User: My target is an HU family DNA-binding protein from Bacteroidaceae.

Target sequence: MAFYKKAYNPKTSVYYPRAITIGSPVNTDQIAEALADRSTVTKTDVKAVLTEMADVMSQYMAQGKSVKLEGLGSFRLGLNTKGVANEEDFDFQTQLQHVKVNFTPETTYPASTGAATRSMVSNNIEWIEFDKTQPDDTGEAVTPPEGNEEENPYG

Starting binder: SDEERDELYERIARVAERLARRLPPRARRVVRRSARRYRRSRRAGSSRRERKRDALKVLLAYQMAALAFNGGSFSEAVDEFVRALD

Predicted structure:
Amino acid sequence: MAFYKKAYNPKTSVYYPRAITIGSPVNTDQIAEALADRSTVTKTDVKAVLTEMADVMSQYMAQGKSVKLEGLGSFRLGLNTKGVANEEDFDFQTQLQHVKVNFTPETTYPASTGAATRSMVSNNIEWIEFDKTQPDDTGEAVTPPEGNEEENPYG
Amino acid sequence: SDEERDELYERIARVAERLARRLPPRARRVVRRSARRYRRSRRAGSSRRERKRDALKVLLAYQMAALAFNGGSFSEAVDEFVRALD
């Protein structure tokens, strides 16, 4: 299951859902190990292996984890949402437009935006609001730090 | 055979390095490092499974780097790699 919390964007004065990650990032060793037992890497199967990589990454992200390549950065789920002005109007289901994959670089160099792929988003992700009585253990920003996800186009 | 698999793994490393040339220097370095790790593993006589894992890490490094910087879809990155492998 993936996790979100209620966030507030002071620039636009709206509340919106923001995806969060929990636990340690999944690295490429873990992904390669998962694939090594499932796949034959042959000439005829290379496309299938590459497709399975997306599925494995997607499964980890759907569990609220980030996927990290050391020296490059990490991928995680992000949300395109509508914002609401009143906190009492907050509702994850109606505010969610779609799920995307965001990349956070390890350094301050430019990177592609969250248009990475919709194909890496698992179907039927279960989203749970992170318990307000528990501190945010990850502390890591999982979506744009400037609250950019609420300005996503409606439709 | 093991020889055919290792030839494929080496071609994967070469294609990954070639396609990575258009990526920013840090991303290119990460891909090159994964390719060098595979080659070191092969020269050291690592097990079949270890060499396979290291080849998979080359694929992962390239795909993640391409996704981060090419702006295309994951499927486009896959198709480009497969095309270059031929």

Where does the binder sit?

Expert: It lies across the target's helices spanning T28 to M57, reaching the strands bearing L69 and F75 and the region around M120. All structures and outcomes here are computed, not measured.

User: I need a binder at least as good as the starting one. Does L60M/M64F clear that bar?

Expert: No, it is predicted to fall far short. Both positions lie in binder helix 3. M60 keeps leucine's partners, while F64 trades target V67 and K68 for M53 and M120. The rigid ring may fit poorly, though neither change is isolated.

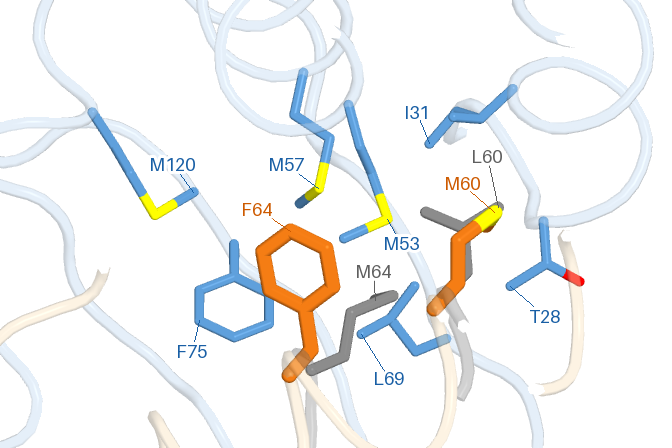
L60M/M64F near target M53, M57 and F75, with old side chains gray, new ones orange and target residues blue. Throughout, dashed lines are the polar contacts of just the one model drawn; the text follows the consensus of the predictions, so the two can differ.

User: Does the binder attach better after K52Y/A68L?

Expert: No, the prediction is much poorer, with no reliable placement. In helix 3, K52 normally hydrogen-bonds to the backbone of target A36 and S39, and A68 touches target F103. Losing those bonds or crowding the alanine's space could be responsible.

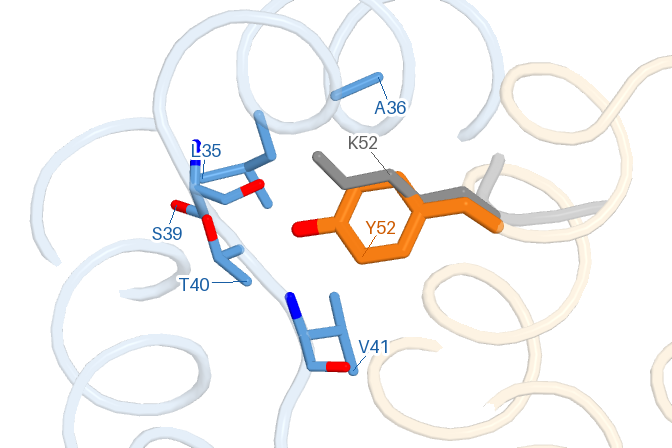
K52Y overlaid on the earlier pose, near target A36, S39 and V41.

User: What happens to affinity with Q63F/A65V?

Expert: Predicted affinity rises, making this the current lead. These helix 3 positions keep their respective target partners, L50 and L72. More hydrophobic surface against those leucines plausibly helps.

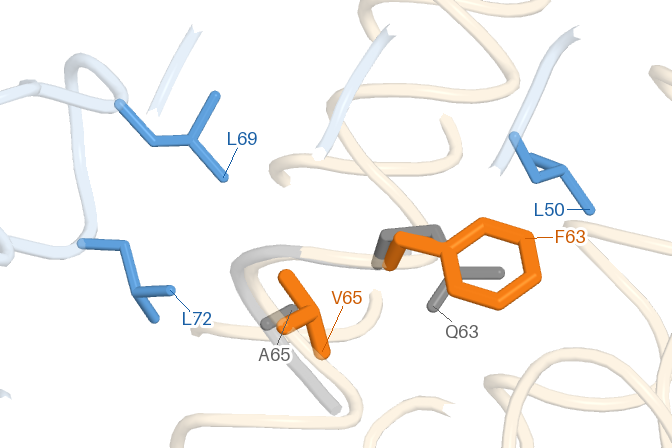
Q63F/A65V with target L50, L69 and L72.

User: Does L56V/K57H/S73N at least match the current lead?

Expert: No, it is computed to be far weaker. In helix 3, the shorter V56 gains target A32 but loses V41 and M53. H57 replaces a salt bridge to target D29 with hydrogen bonds to T28 and D29. Loop position 73 remains peripheral. Lost reach and charge pairing may both matter.

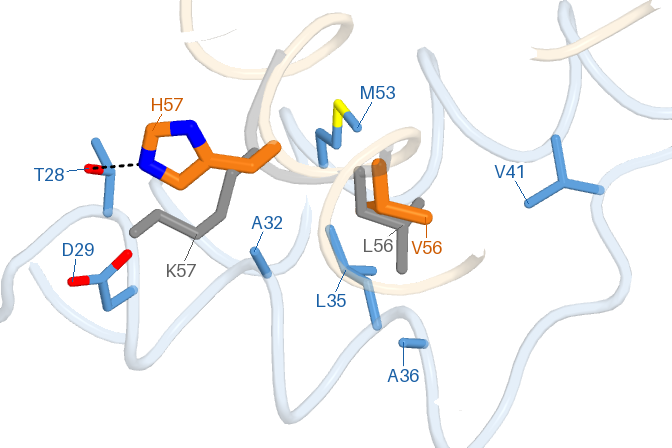
L56V/K57H near target T28, D29, V41 and M53.

User: Is attachment better after R49L/L56T/F81Y?

Expert: No, it is predicted to be much worse, and the binding position is uncertain. Leucine cannot make R49's salt bridges from helix 3 to target E33 and D37, and threonine brings polarity where L56 meets target L35 and V41. F81, in helix 4, only grazes the target in the lead.

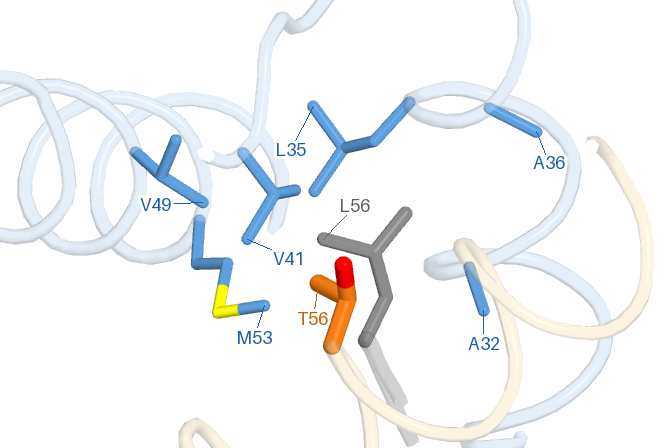
L56T overlaid on the earlier pose, near target L35, A36 and V41.

User: How does affinity respond to L67I/A68P/F74R?

Expert: Predicted affinity falls steeply, and no dependable complex emerges. In the lead, L67 meets target F75 and M120, A68 meets F103, and F74 in helix 4 covers L50 and A54. Proline may distort helix 3, while arginine brings charge to a nonpolar patch.

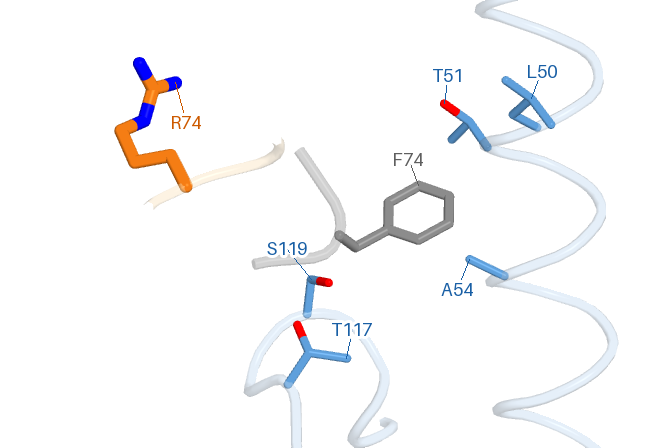
F74R overlaid on the earlier pose, near target L50 and A54.

User: Is V30T/F63L at least as good as the current lead?

Expert: No, it falls well short in the prediction. The more polar T30, in helix 2, keeps target G71 but loses L69. L63 retains target L50 and adds M53, yet binder V65 leaves target L72. A looser fit around the strands may explain it.

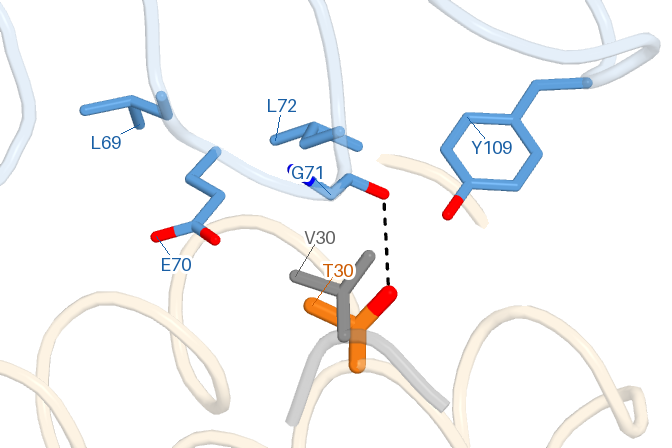
V30T near target L69, G71 and L72.

User: Does the binder attach better with R53L/L60I/F74W?

Expert: Yes, it is predicted to, and this becomes the current lead. In helix 3, L53 gives up a salt bridge to target E33 but adds contact with A36, and I60 adds target L35. The larger W74 extends to target M53 and M120. Broader nonpolar coverage probably helps, though the credit cannot be divided.

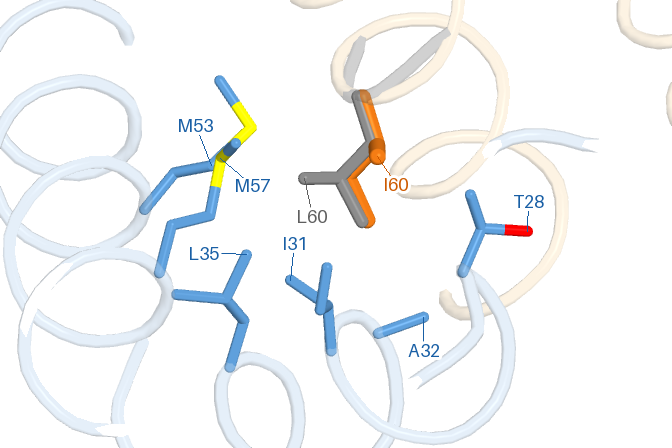
L60I among target I31, A32, L35 and M53.

User: What does M64Q do to affinity?

Expert: Predicted affinity drops sharply. Methionine reaches target M57, V67, K68, L69 and F75, whereas glutamine keeps only L69. Their lengths are similar, so the polar amide probably suits this greasy pocket poorly.

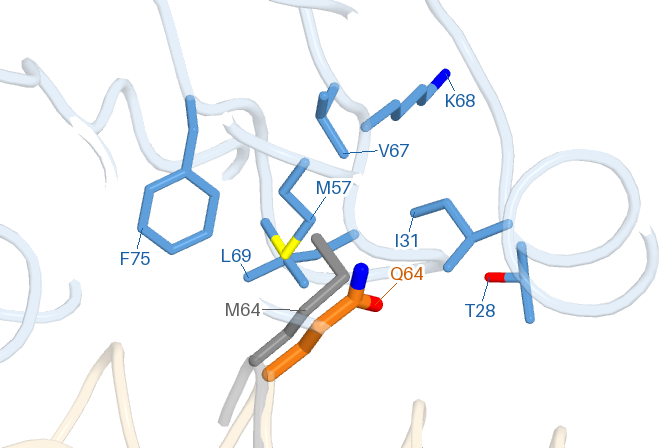
M64Q near target M57, V67, L69 and F75.

User: Does K52H/L53F/I60Q hold up against the current lead?

Expert: No, it is predicted to be far worse, without a trustworthy pose. Histidine may not reach the target backbone as K52 does, and F53 adds bulk beside target A32 and A36. Q60 brings an amide where isoleucine meets target I31, L35 and M53. Any of these could contribute.

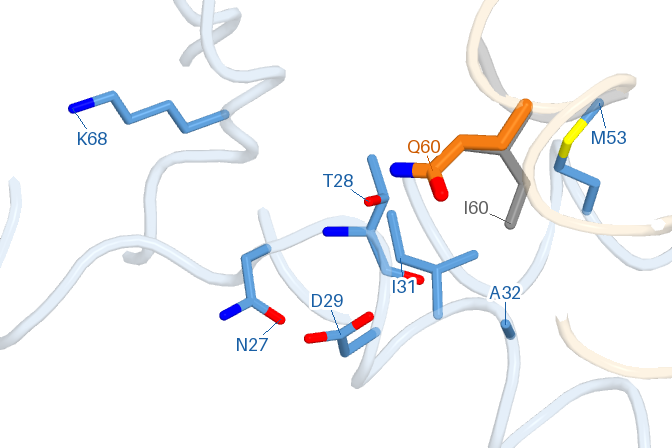
I60Q overlaid on the earlier pose, near target I31, A32 and M53.

User: Does Y9Q/K57Q/F63I improve attachment?

Expert: No, modelled attachment is weaker. In helix 1, Q9 only brushes target V41, which tyrosine rests against. Q57 swaps the salt bridge to target D29 for hydrogen bonds, although binder R37 now pairs with D29. I63 keeps target L50 but loses M53. Losing the aromatic rings may outweigh the new polar contacts.

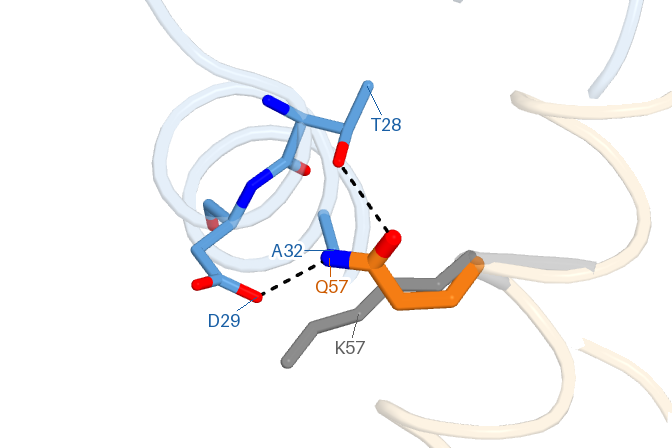
K57Q with target T28, D29 and A32.

User: What happens to affinity with L59I/L85I?

Expert: It is expected to fall. I59 in helix 3 still meets target L50, but I85 in helix 4 loses leucine's steady contact with target V46. Branching nearer the backbone may suit these helical positions less well.

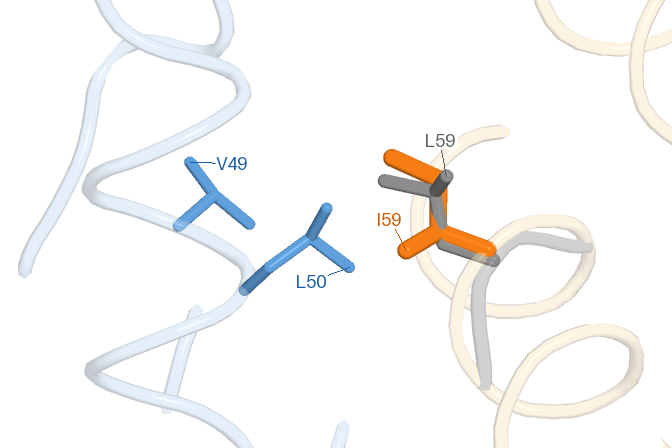
L59I beside target V49 and L50.

User: Does L56H/V78A/L85Q equal or beat the current lead?

Expert: No, the prediction is far poorer and leaves the placement unresolved. Polar side chains replace the leucines facing target L35, V41 and V46, while alanine shortens helix 4's reach toward target K47 and L50. Together these probably erode the hydrophobic face.

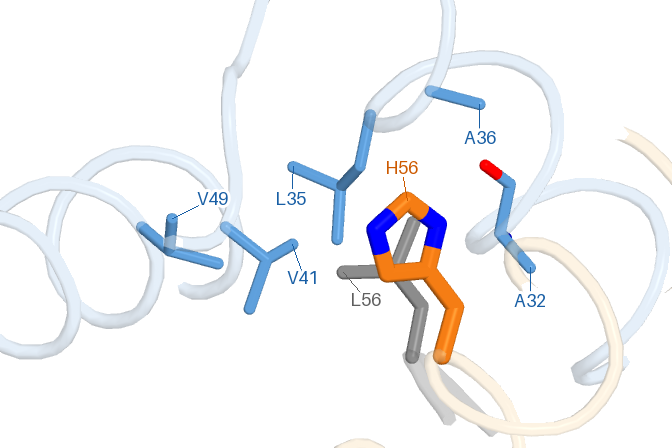
L56H overlaid on the earlier pose, near target L35, A36 and V41.

User: Is attachment stronger after Y9K/R26K/F63W?

Expert: No, it is predicted to be much weaker, with no convincing docked arrangement. K9 removes the ring beside target V41. In the lead, R26 in helix 2 bonds to target G71's backbone and pairs with E106, which lysine may not reproduce. W63 might crowd target L50 and M53.

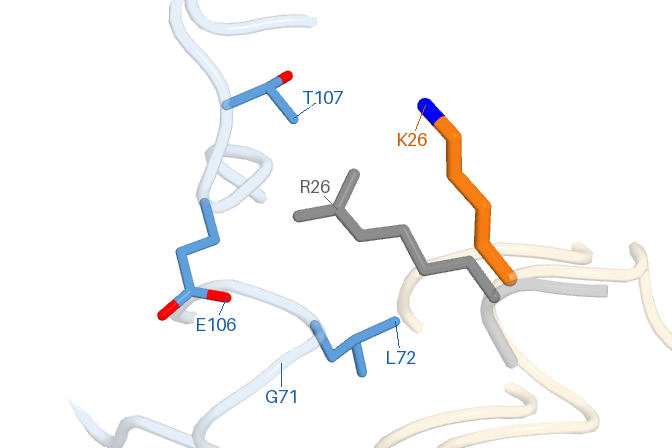
R26K overlaid on the earlier pose, near target G71 and E106.

User: How does L8F affect affinity?

Expert: Predicted affinity rises, and this variant becomes the current lead. In helix 1, F8 touches target V41, T42 and K43, just as leucine does. The contacts alone don't explain the gain, though the ring may cover them more fully.

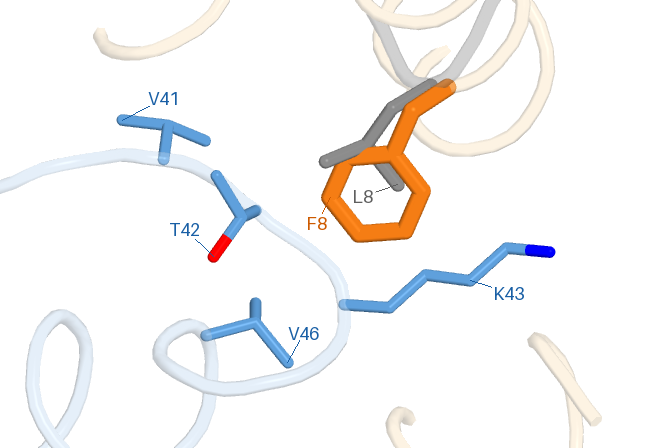
L8F with target V41, T42 and K43.

User: Does M64W meet the bar set by the current lead?

Expert: No, it is predicted to miss by a wide margin. Tryptophan gains target I31 but loses K68. Binder R26 and V30 also lose target G71, and binder A61 loses L69, suggesting that the bulky ring displaces neighboring contacts.

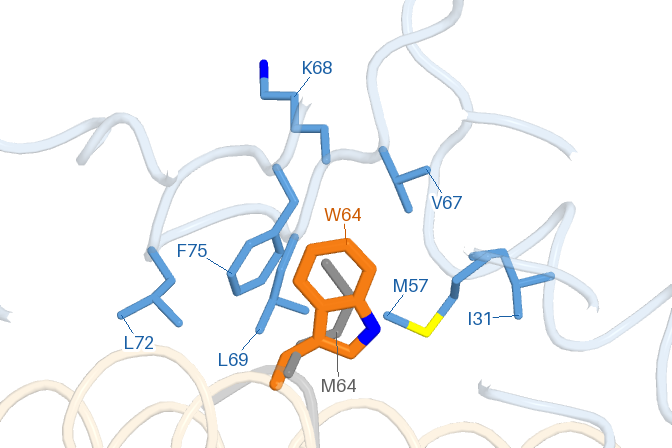
M64W among target I31, M57, L69 and F75.

User: Which design is best overall?

Expert: The one carrying L8F/R53L/L60I/Q63F/A65V/F74W. It is predicted to bind far better than the start, with a confidently modelled interface.

Final binder: SDEERDEFYERIARVAERLARRLPPRARRVVRRSARRYRRSRRAGSSRRERKLDALKVLIAYFMVALAFNGGSWSEAVDEFVRALD

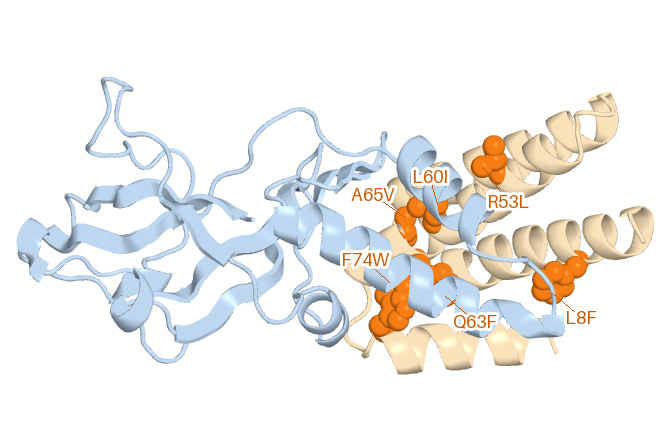
The final complex, with the target pale blue, the binder pale orange and changed side chains as orange spheres.

User: What does this target want from a binder?

Expert: The predictions favor a broad hydrophobic face centered on binder helix 3. The clearest evidence comes from single changes: phenylalanine beats leucine at binder position 8, and flexible, nonpolar M64 far outperforms glutamine or tryptophan in the pocket around target M57, L69 and F75.

Grouped changes give less certain support to aliphatic L53, L56, I60 and V65, with aromatic F63 and W74 near target L50 and M53. They also favor keeping Y9, V30, V78, L85 and a small A68. At the edges, the best design retains binder R49 and K57 against target E33, D37 and D29, and K52 against the target backbone.

The predictions argue against rings at binder position 64 and, more tentatively, against shortening L56, putting proline in helix 3, or bringing polar or charged side chains to 56, 60 or 74.